A phenylalanine on a loop just past a helix is the landmark of this site, on a polymerase beta nucleotidyltransferase domain-containing protein from unclassified Candidatus Margulisiibacteriota. The binder is a nanobody, numbered sequentially along its chain. All structures and binding outcomes here are computational predictions, computed rather than measured.

Target, possibly a single domain of the protein: MTRQQYLEIIKNKIKKYNVLSVYIFGSYAKGTDQENSDIDLLMILDDDQQTEQVVNALSIELFPREYPIDILAYTRNQIKSKLKWNTFFQSIKKEGILIYGQDVIRVD

Starting nanobody: QVQLVESGGGLVQAGGSLRLSCAASGFLSGILVMAWYRQAPGKEREWVAAITYLGGIIKYADSVKGRFTISRDNAKNTVYLQMNSLKPEDTAVYYCYVESYISYWGQGTQVTVSA

Predicted complex (target, then binder):
């Protein structure tokens, strides 16, 4: 199974969690990924959702891993603060690829 | 610093049962998933069962559904695998796996099921 095919599976499974958006970041987003590189996902949820519950449920649903996955999840309010102050999240805003939902980090 | 120690393996006749344990020692934070894998001679390591630390959500490989039960005791940082109705094809080294910030593997415990 290719990484692109695996990402489509992930996108289909994400739909039931009613998330606002999902981005890929890291080496895969930059085109520098290798065979063992993680698939790095950033999920943005509504402010009334519990991020740990969504991450845990999705994580077990994707077990066993076809590729290594790192899943980060934040609510809209949480990510707003991170984008303002945190250089890691600012790099995701610059280089991240939206794969699901609406672009909530690069809106004018 | 983290060590995973499996126990409970051994020799058993087909149709029998074994209970595997895996105790984690050292400082562990951020545990997401605890799991069992196995590797038969001449084969690649394969996943058997997984359980989430938070919420206890369980998933099994199709080959063991209905026969194996995974459980955990978070107070003891221990994960268990109850193996019932064992078959010769279940013969393998069984490995404990813990996924947190990084992945940890145990040393393995041998399970041998005779016909």
């Amino acid at each position: 199974m290719t990484r692109q095919q695996y990402l489509e599976i992930i996108k289909n499974k994400i739909k039931k969690y009613n998330v606002l958006s999902v981005y890929i970041f890291g080496s895969y987003a930059k085109g520098t990924d290798q065979e063992n590189s993680d698939i790095d996902l950033l999920m943005i949820l509504d402010d009334d959702q519990q991020t740990e519950q969504v991450v845990n449920a999705l994580s077990i649903e994707l077990f066993p891993r076809e590729y290594p996955i790192d899943i980060l999840a934040y609510t809209r309010n949480q990510i707003k603060s991170k984008l303002k102050w945190n250089t890691f999240f600012q790099s995701i805003k610059k280089e991240g690829i939206l794969i699901y939902g609406q672009d909530v980090i690069r809106v004018d | 610093q983290v060590q995973l120690v499996e126990s409970g393996g051994g020799l058993v006749q087909a149709g029998g049962s074994l209970r595997l344990s895996c105790a984690a020692s050292g400082f562990l934070s951020g545990i997401l998933v605890m799991a069992w894998y196995r590797q038969a001679p001449g084969k690649e390591r394969e996943w058997v069962a997984a359980i989430t630390y938070l919420g206890g959500i369980i998933k099994y490989a199709d080959s063991v559904k209905g026969r194996f039960t995974i459980s955990r005791d978070n107070a003891k940082n221990t994960v268990y695998l109850q193996m019932n109705s064992l078959k010769p094809e279940d013969t393998a080294v069984y490995y404990c796996y813990v996924e947190s910030y990084i992945s940890y593997w145990g040393q393995g415990t041998q399970v041998t099921v005779s016909a």

That phenylalanine is target F63, and binder V33, A35, Y37, W47, A50, K59 and Y97 gather around it. CDR2 lies along the target helix from E52 to E61, while CDR3 reaches target R65. Each mutant is built on and compared with the baseline, the best design so far.

## Mutant 1: L54->A and E99->R

Binder L54, in CDR2, packs against target E52, and E99, in CDR3, forms a salt bridge with target R65. The mutant is less likely to bind, by the model, and has no reliable pose. Facing one arginine with another probably turns attraction into repulsion, though the shortened leucine may contribute.

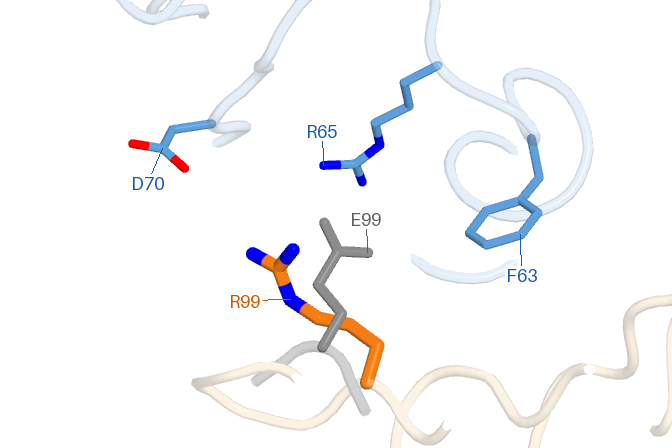
E99->R near target F63, R65 and D70, with the old side chain gray, the new one orange and target residues blue. Here and below, any dashes link polar atoms that lie close in one sampled model; a bond that most other predictions lack is treated as absent in the text.

## Mutant 2: V33->I and G55->V

In CDR1, V33 rests on target F63; in CDR2, G55 makes no lasting contact. The result is a predicted gain, and this becomes the baseline. I33 reaches target I60 as well as F63. Binder V55 packs against target E52, Q53 and N56, its backbone hydrogen-bonding to N56, and binder T52 gains a hydrogen bond to that same asparagine. Both replacements plausibly help by covering more of the helix.

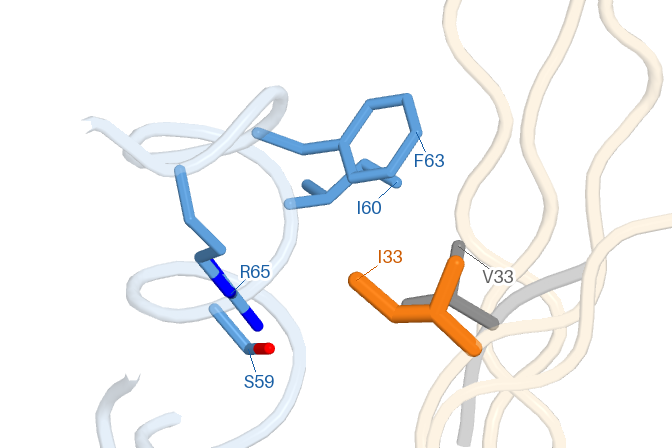
V33->I beside target S59, I60, F63 and R65.

## Mutant 3: L32->S and A50->G

L32 of CDR1 lies against target S59, and A50 of CDR2 against target F63. The predicted loss is large, with no dependable placement for the nanobody. Both replacements remove nonpolar surface, and glycine may also loosen the strand beneath the target's ring.

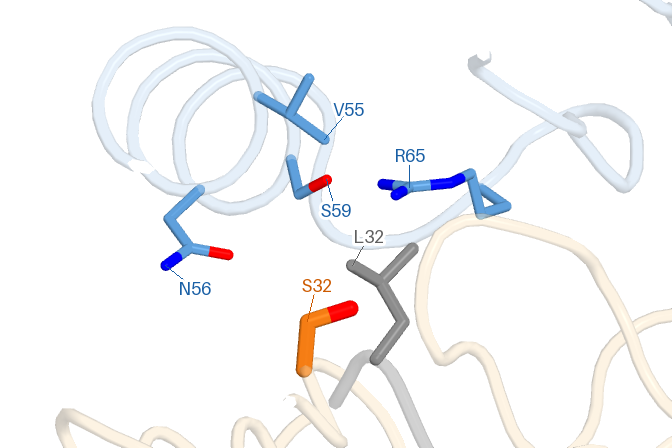
L32->S with target V55, N56, S59 and R65.

## Mutant 4: A50->S and L54->Q

Binder A50 contacts target F63, while L54 now only grazes target E52 and N56. By the model, this mutant is much less likely to bind, and its pose is uncertain. A hydroxyl may be poorly satisfied against the phenyl ring, but the glutamine could share the blame.

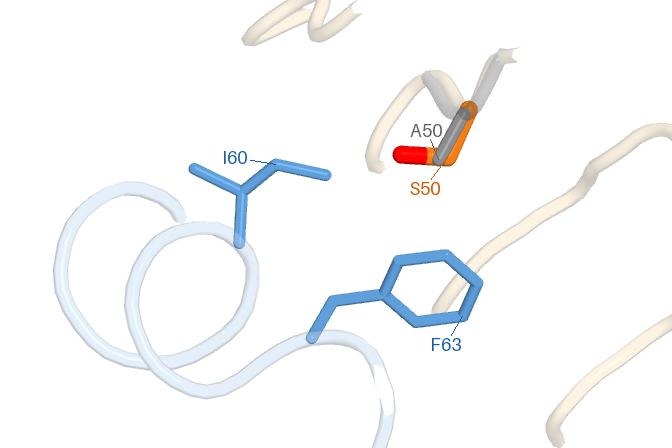
A50->S near target I60 and F63, overlaid on the earlier design's pose.

## Mutant 5: T52->E and E99->Q

T52 of CDR2 hydrogen-bonds to target N56 and packs against it and I60; binder E99 pairs with target R65. A large predicted loss follows, without a credible complex. Glutamate likely pushes charge into a snug, partly nonpolar spot, while glutamine gives up the charge that complements the arginine.

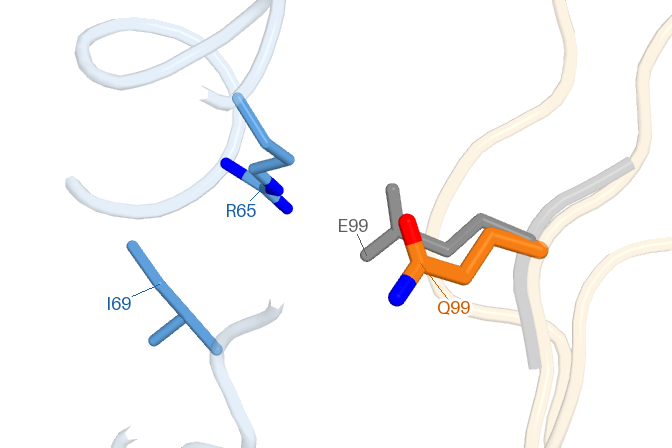
E99->Q near target R65 and I69, overlaid on the earlier design's pose.

## Mutant 6: I33->N and I57->V

Binder I33 touches target I60 and F63, and I57, in CDR2, covers target N56, A57 and I60. The model makes this pair far less likely to bind and cannot settle on a pose. The replacements flank target I60, so a polar amide on one side and a shorter chain on the other may leave it poorly buried.

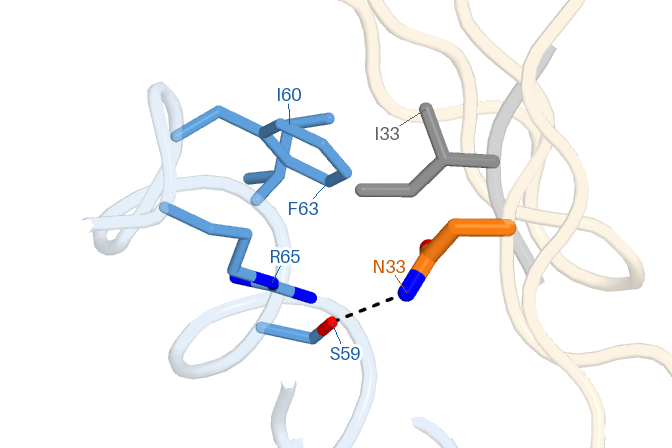
I33->N beside target S59, I60, F63 and R65.

## Mutant 7: V55->H and K59->I

Binder V55 sits on target E52, Q53 and N56. K59, in CDR2, packs against target I60 and hydrogen-bonds to the backbone of I60 and F63. This is a large predicted loss, with no trustworthy pose. Isoleucine has no amino group to offer the carbonyls at the helix end, and histidine may fit the valine's place poorly.

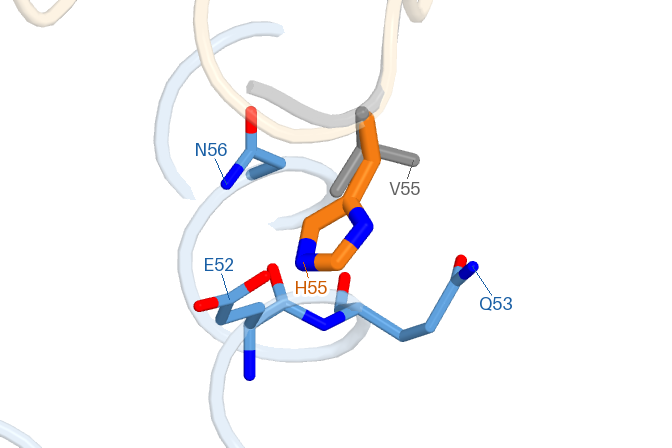
V55->H near target E52, Q53 and N56, overlaid on the earlier design's pose.

## Mutant 8: Y53->L and L54->P

These CDR2 neighbours only brush the target, Y53 at N56 and L54 at E52 and N56. The mutant is more likely to bind, by the model, and both replacements are carried forward. The new residues touch just as lightly, although binder E99 now also packs against target R65. Contacts explain little here; proline may stiffen the loop in a useful shape.

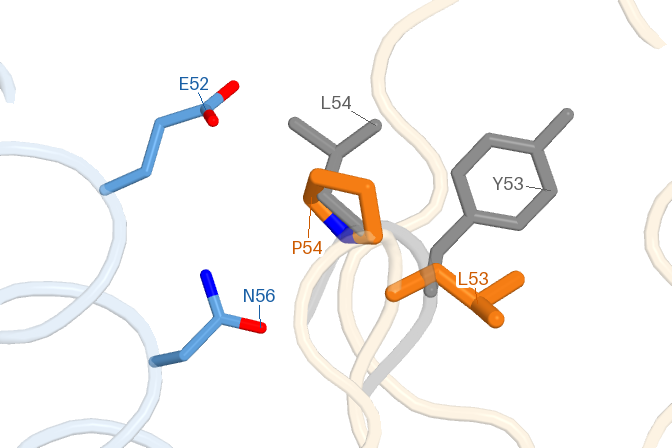
L54->P and Y53->L beside target E52 and N56.

## Mutant 9: A50->G and T52->V

Binder A50 supports target F63, and T52 meets target N56 and I60. Together the replacements bring a large predicted loss and no convincing pose. Valine has threonine's shape but lacks the hydroxyl for bonding to the asparagine. Glycine at 50 has already appeared in a large loss, however, so the hydroxyl's worth remains uncertain.

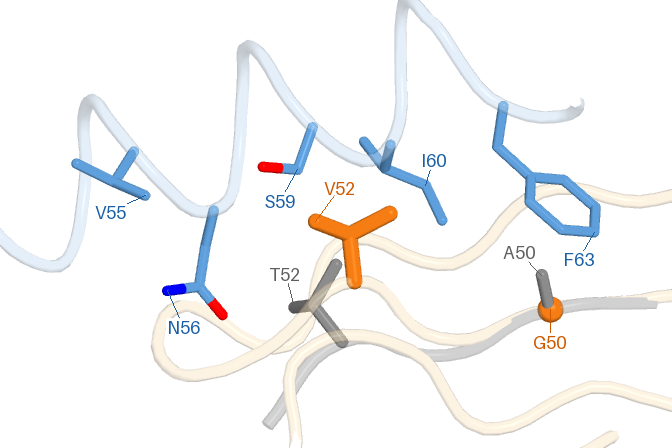
T52->V and A50->G near target N56, S59, I60 and F63, overlaid on the earlier design's pose.

## Mutant 10: T52->H and K59->W

Binder T52 and K59 both pack against target I60, hydrogen-bonding respectively to target N56 and to the backbone near the helix end. Binding becomes much less likely in the model, which finds no secure arrangement. The rings probably crowd the helix and disrupt those polar contacts.

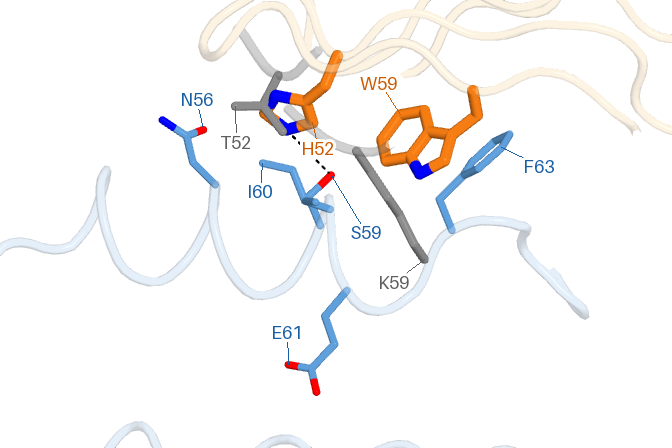
T52->H and K59->W with target N56, I60, E61 and F63.

## Mutant 11: L32->P and I33->F

In this baseline, binder L32 touches target S59, and I33 spans target S59, I60 and F63. The outcome is a large predicted loss, leaving the pose unresolved. Proline may distort CDR1, and a second phenyl ring may not fit beside the target's own.

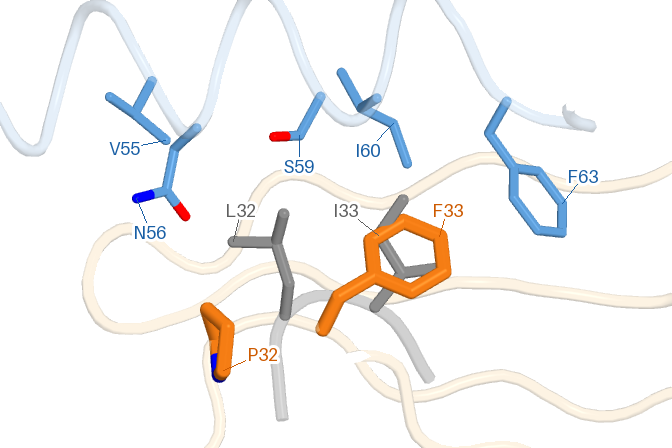
I33->F and L32->P with target N56, S59, I60 and F63.

## Mutant 12: L32->F and Y101->R

Binder L32 leans on target S59, while Y101, in CDR3, skims target D38. The mutant is about as likely to bind, by the model, so the baseline stays. F32 has no stable contact, but R101 forms salt bridges with target D38, D40 and D70. Binder I31 also picks up target V55, and binder E99 target F63. The additions may offset the lost packing, or exposed salt bridges may simply be worth little in water.

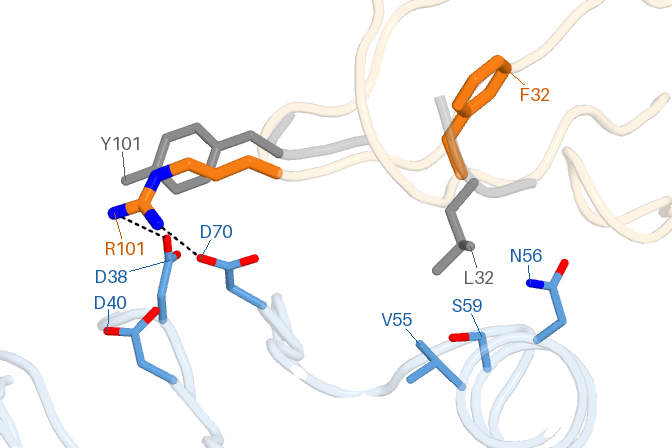
Y101->R and L32->F with target D38, D40, S59 and D70.

## Mutant 13: A50->L and S103->G

Binder A50 lies against target F63, and S103 of CDR3 barely reaches target R65. The model gives a large loss. L50 still contacts F63, while G103 has no steady partner. Binder W47 loses target P64, I57 loses target A57, and K59 loses its bond to the target I60 backbone. New contacts from binder L53, P54 and E99 to target N56, E52 and the R65 backbone, respectively, do not compensate. Leucine probably overfills the pocket and shifts the target.

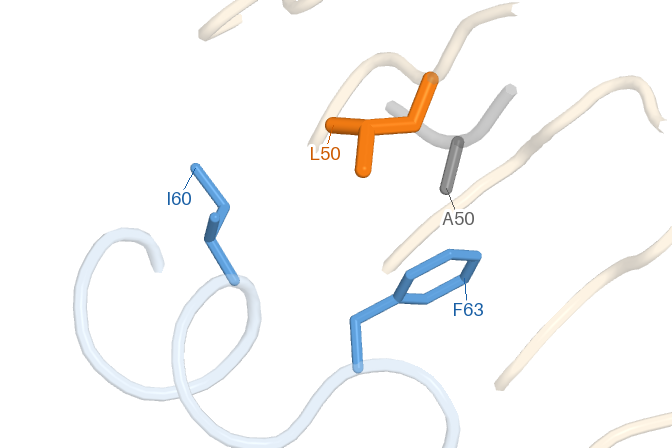
A50->L beside target I60 and F63.

## Mutant 14: G56->L and S100->T

Both binder residues are peripheral, G56 of CDR2 grazing target N56 and S100 of CDR3 grazing target R65. The mutant is far less likely to bind, by the model, and lacks a reliable pose. Such faint contacts do not account for this; perhaps the CDR2 turn needs backbone angles that glycine adopts most easily.

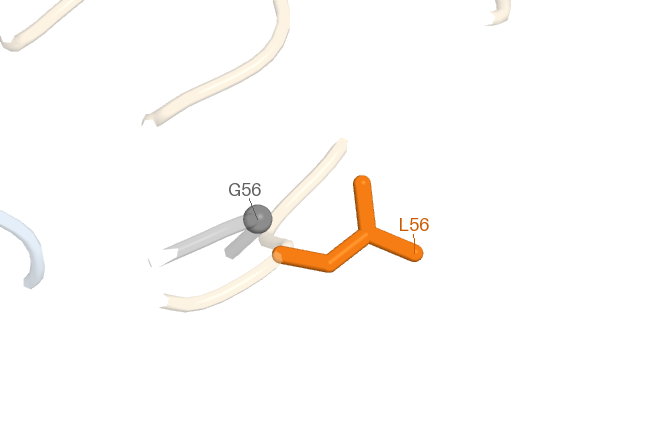
G56->L, with no target residue near enough to draw.

## Mutant 15: V55->E and E99->D

Binder V55 packs against target E52, Q53 and N56, and E99 both packs and pairs with target R65. Here the predicted loss is large, and no pose is dependable. The new glutamate would sit beside target E52, inviting repulsion, while aspartate keeps its charge but may fall short of the arginine.

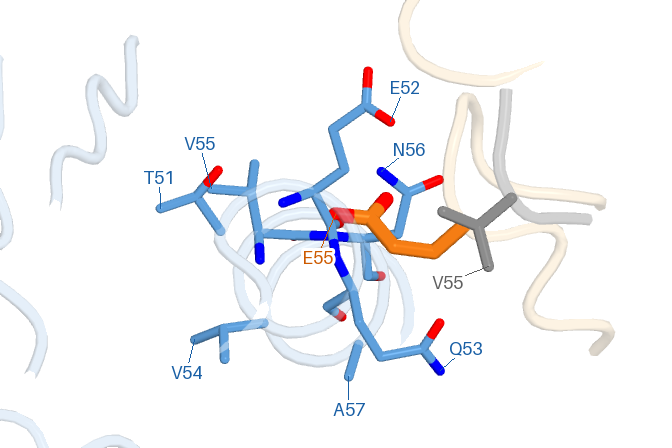
V55->E along target T51 to A57, overlaid on the earlier design's pose.

## Mutant 16: I57->L and Y101->G

Binder I57 covers target N56, A57 and I60, and Y101 hardly touches target D38. This is a predicted gain and the new baseline. L57 keeps the same partners, and G101 has no persistent contact. The backbone of binder L53 now hydrogen-bonds to target N56 and P54 packs against target E52, while E99 keeps only its salt bridge to target R65. Leucine may seat CDR2 better, though removing the tyrosine could matter as much.

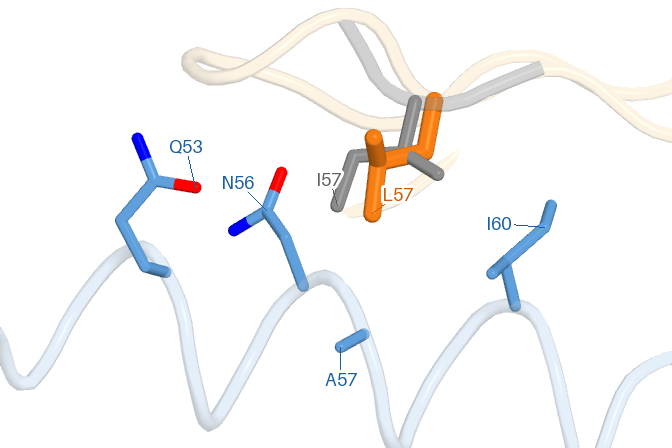
I57->L beside target Q53, N56, A57 and I60.

## Mutant 17: I33->Y and L57->I

Binder I33 now contacts target S59 and F63, and L57 rests on target N56, A57 and I60. The model finds binding much less likely and offers no firm pose. Since earlier baselines accommodated isoleucine at 57, suspicion falls mainly on the tyrosine, which, like phenylalanine, may be too bulky at 33.

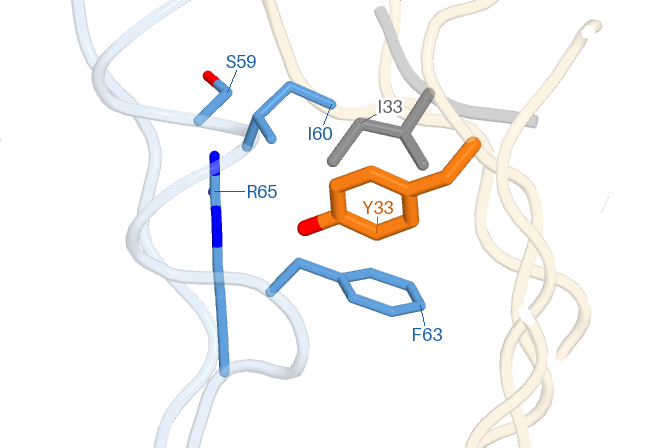
I33->Y beside target S59, I60, F63 and R65.

## Mutant 18: I33->M and P54->A

Binder I33 packs against target S59 and F63, and P54 against target E52. The pair gives a predicted loss. M33 keeps those contacts and adds target I60, but A54 only brushes target E52 and N56. Hydrogen bonds from binder L53 to target N56 and from K59 to the target I60 backbone disappear. Losing proline may relax CDR2, although methionine could also shift the fit.

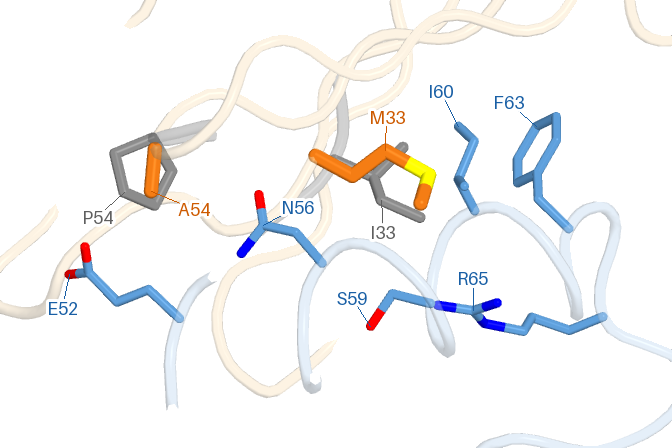
I33->M and P54->A with target E52, N56, S59, I60 and F63.

## Mutant 19: A50->G and L57->T

Binder A50 touches target F63, and L57 lies across target N56, A57 and I60. The predicted loss is large, with no credible placement. Both replacements likely strip nonpolar cover from the target's I60 and F63 patch.

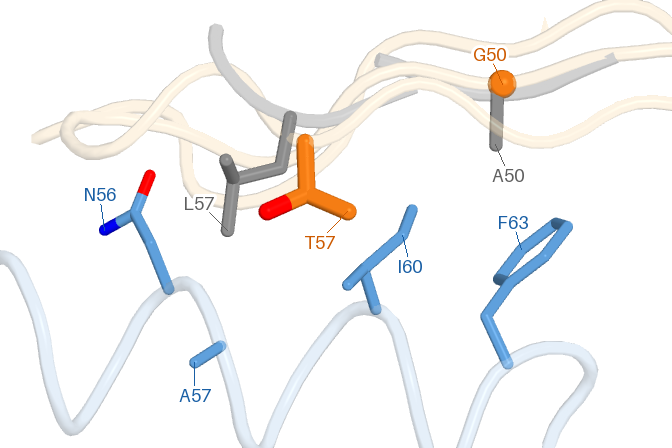
L57->T and A50->G near target N56, A57, I60 and F63, overlaid on the earlier design's pose.

## The resulting design

Mutant 16 is the best overall, carrying V33->I, Y53->L, L54->P, G55->V, I57->L and Y101->G. By the model it is far more likely to bind than the start, though confidence in its interface is only moderate.

Final nanobody: QVQLVESGGGLVQAGGSLRLSCAASGFLSGILIMAWYRQAPGKEREWVAAITLPVGLIKYADSVKGRFTISRDNAKNTVYLQMNSLKPEDTAVYYCYVESGISYWGQGTQVTVSA

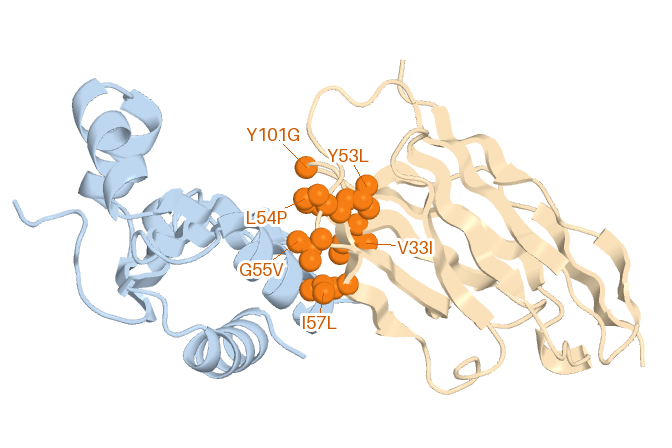
The final complex, target pale blue and binder pale orange, with side chains that differ from the start as orange spheres.

Because replacements came in pairs, individual preferences are inferences. The predictions favor a close nonpolar pocket for target F63, made from binder A35, Y37, W47 and Y97, with alanine at 50 and a medium aliphatic residue, preferably isoleucine, at 33. Along the helix they favor binder V55 and L57 for packing, small, polar T52 for target N56, and a CDR2 turn retaining P54 and G56. At the helix end, binder K59 suits the target's backbone carbonyls, and E99 supplies the charge and reach for target R65.

They disfavor aromatic or polar residues at binder 33, resizing 50, bulk at 52, shortening 57, acid beside target E52, and giving up the lysine at 59 or the glutamate at 99. Reaching for the target's aspartates from binder 101 brings no clear predicted benefit.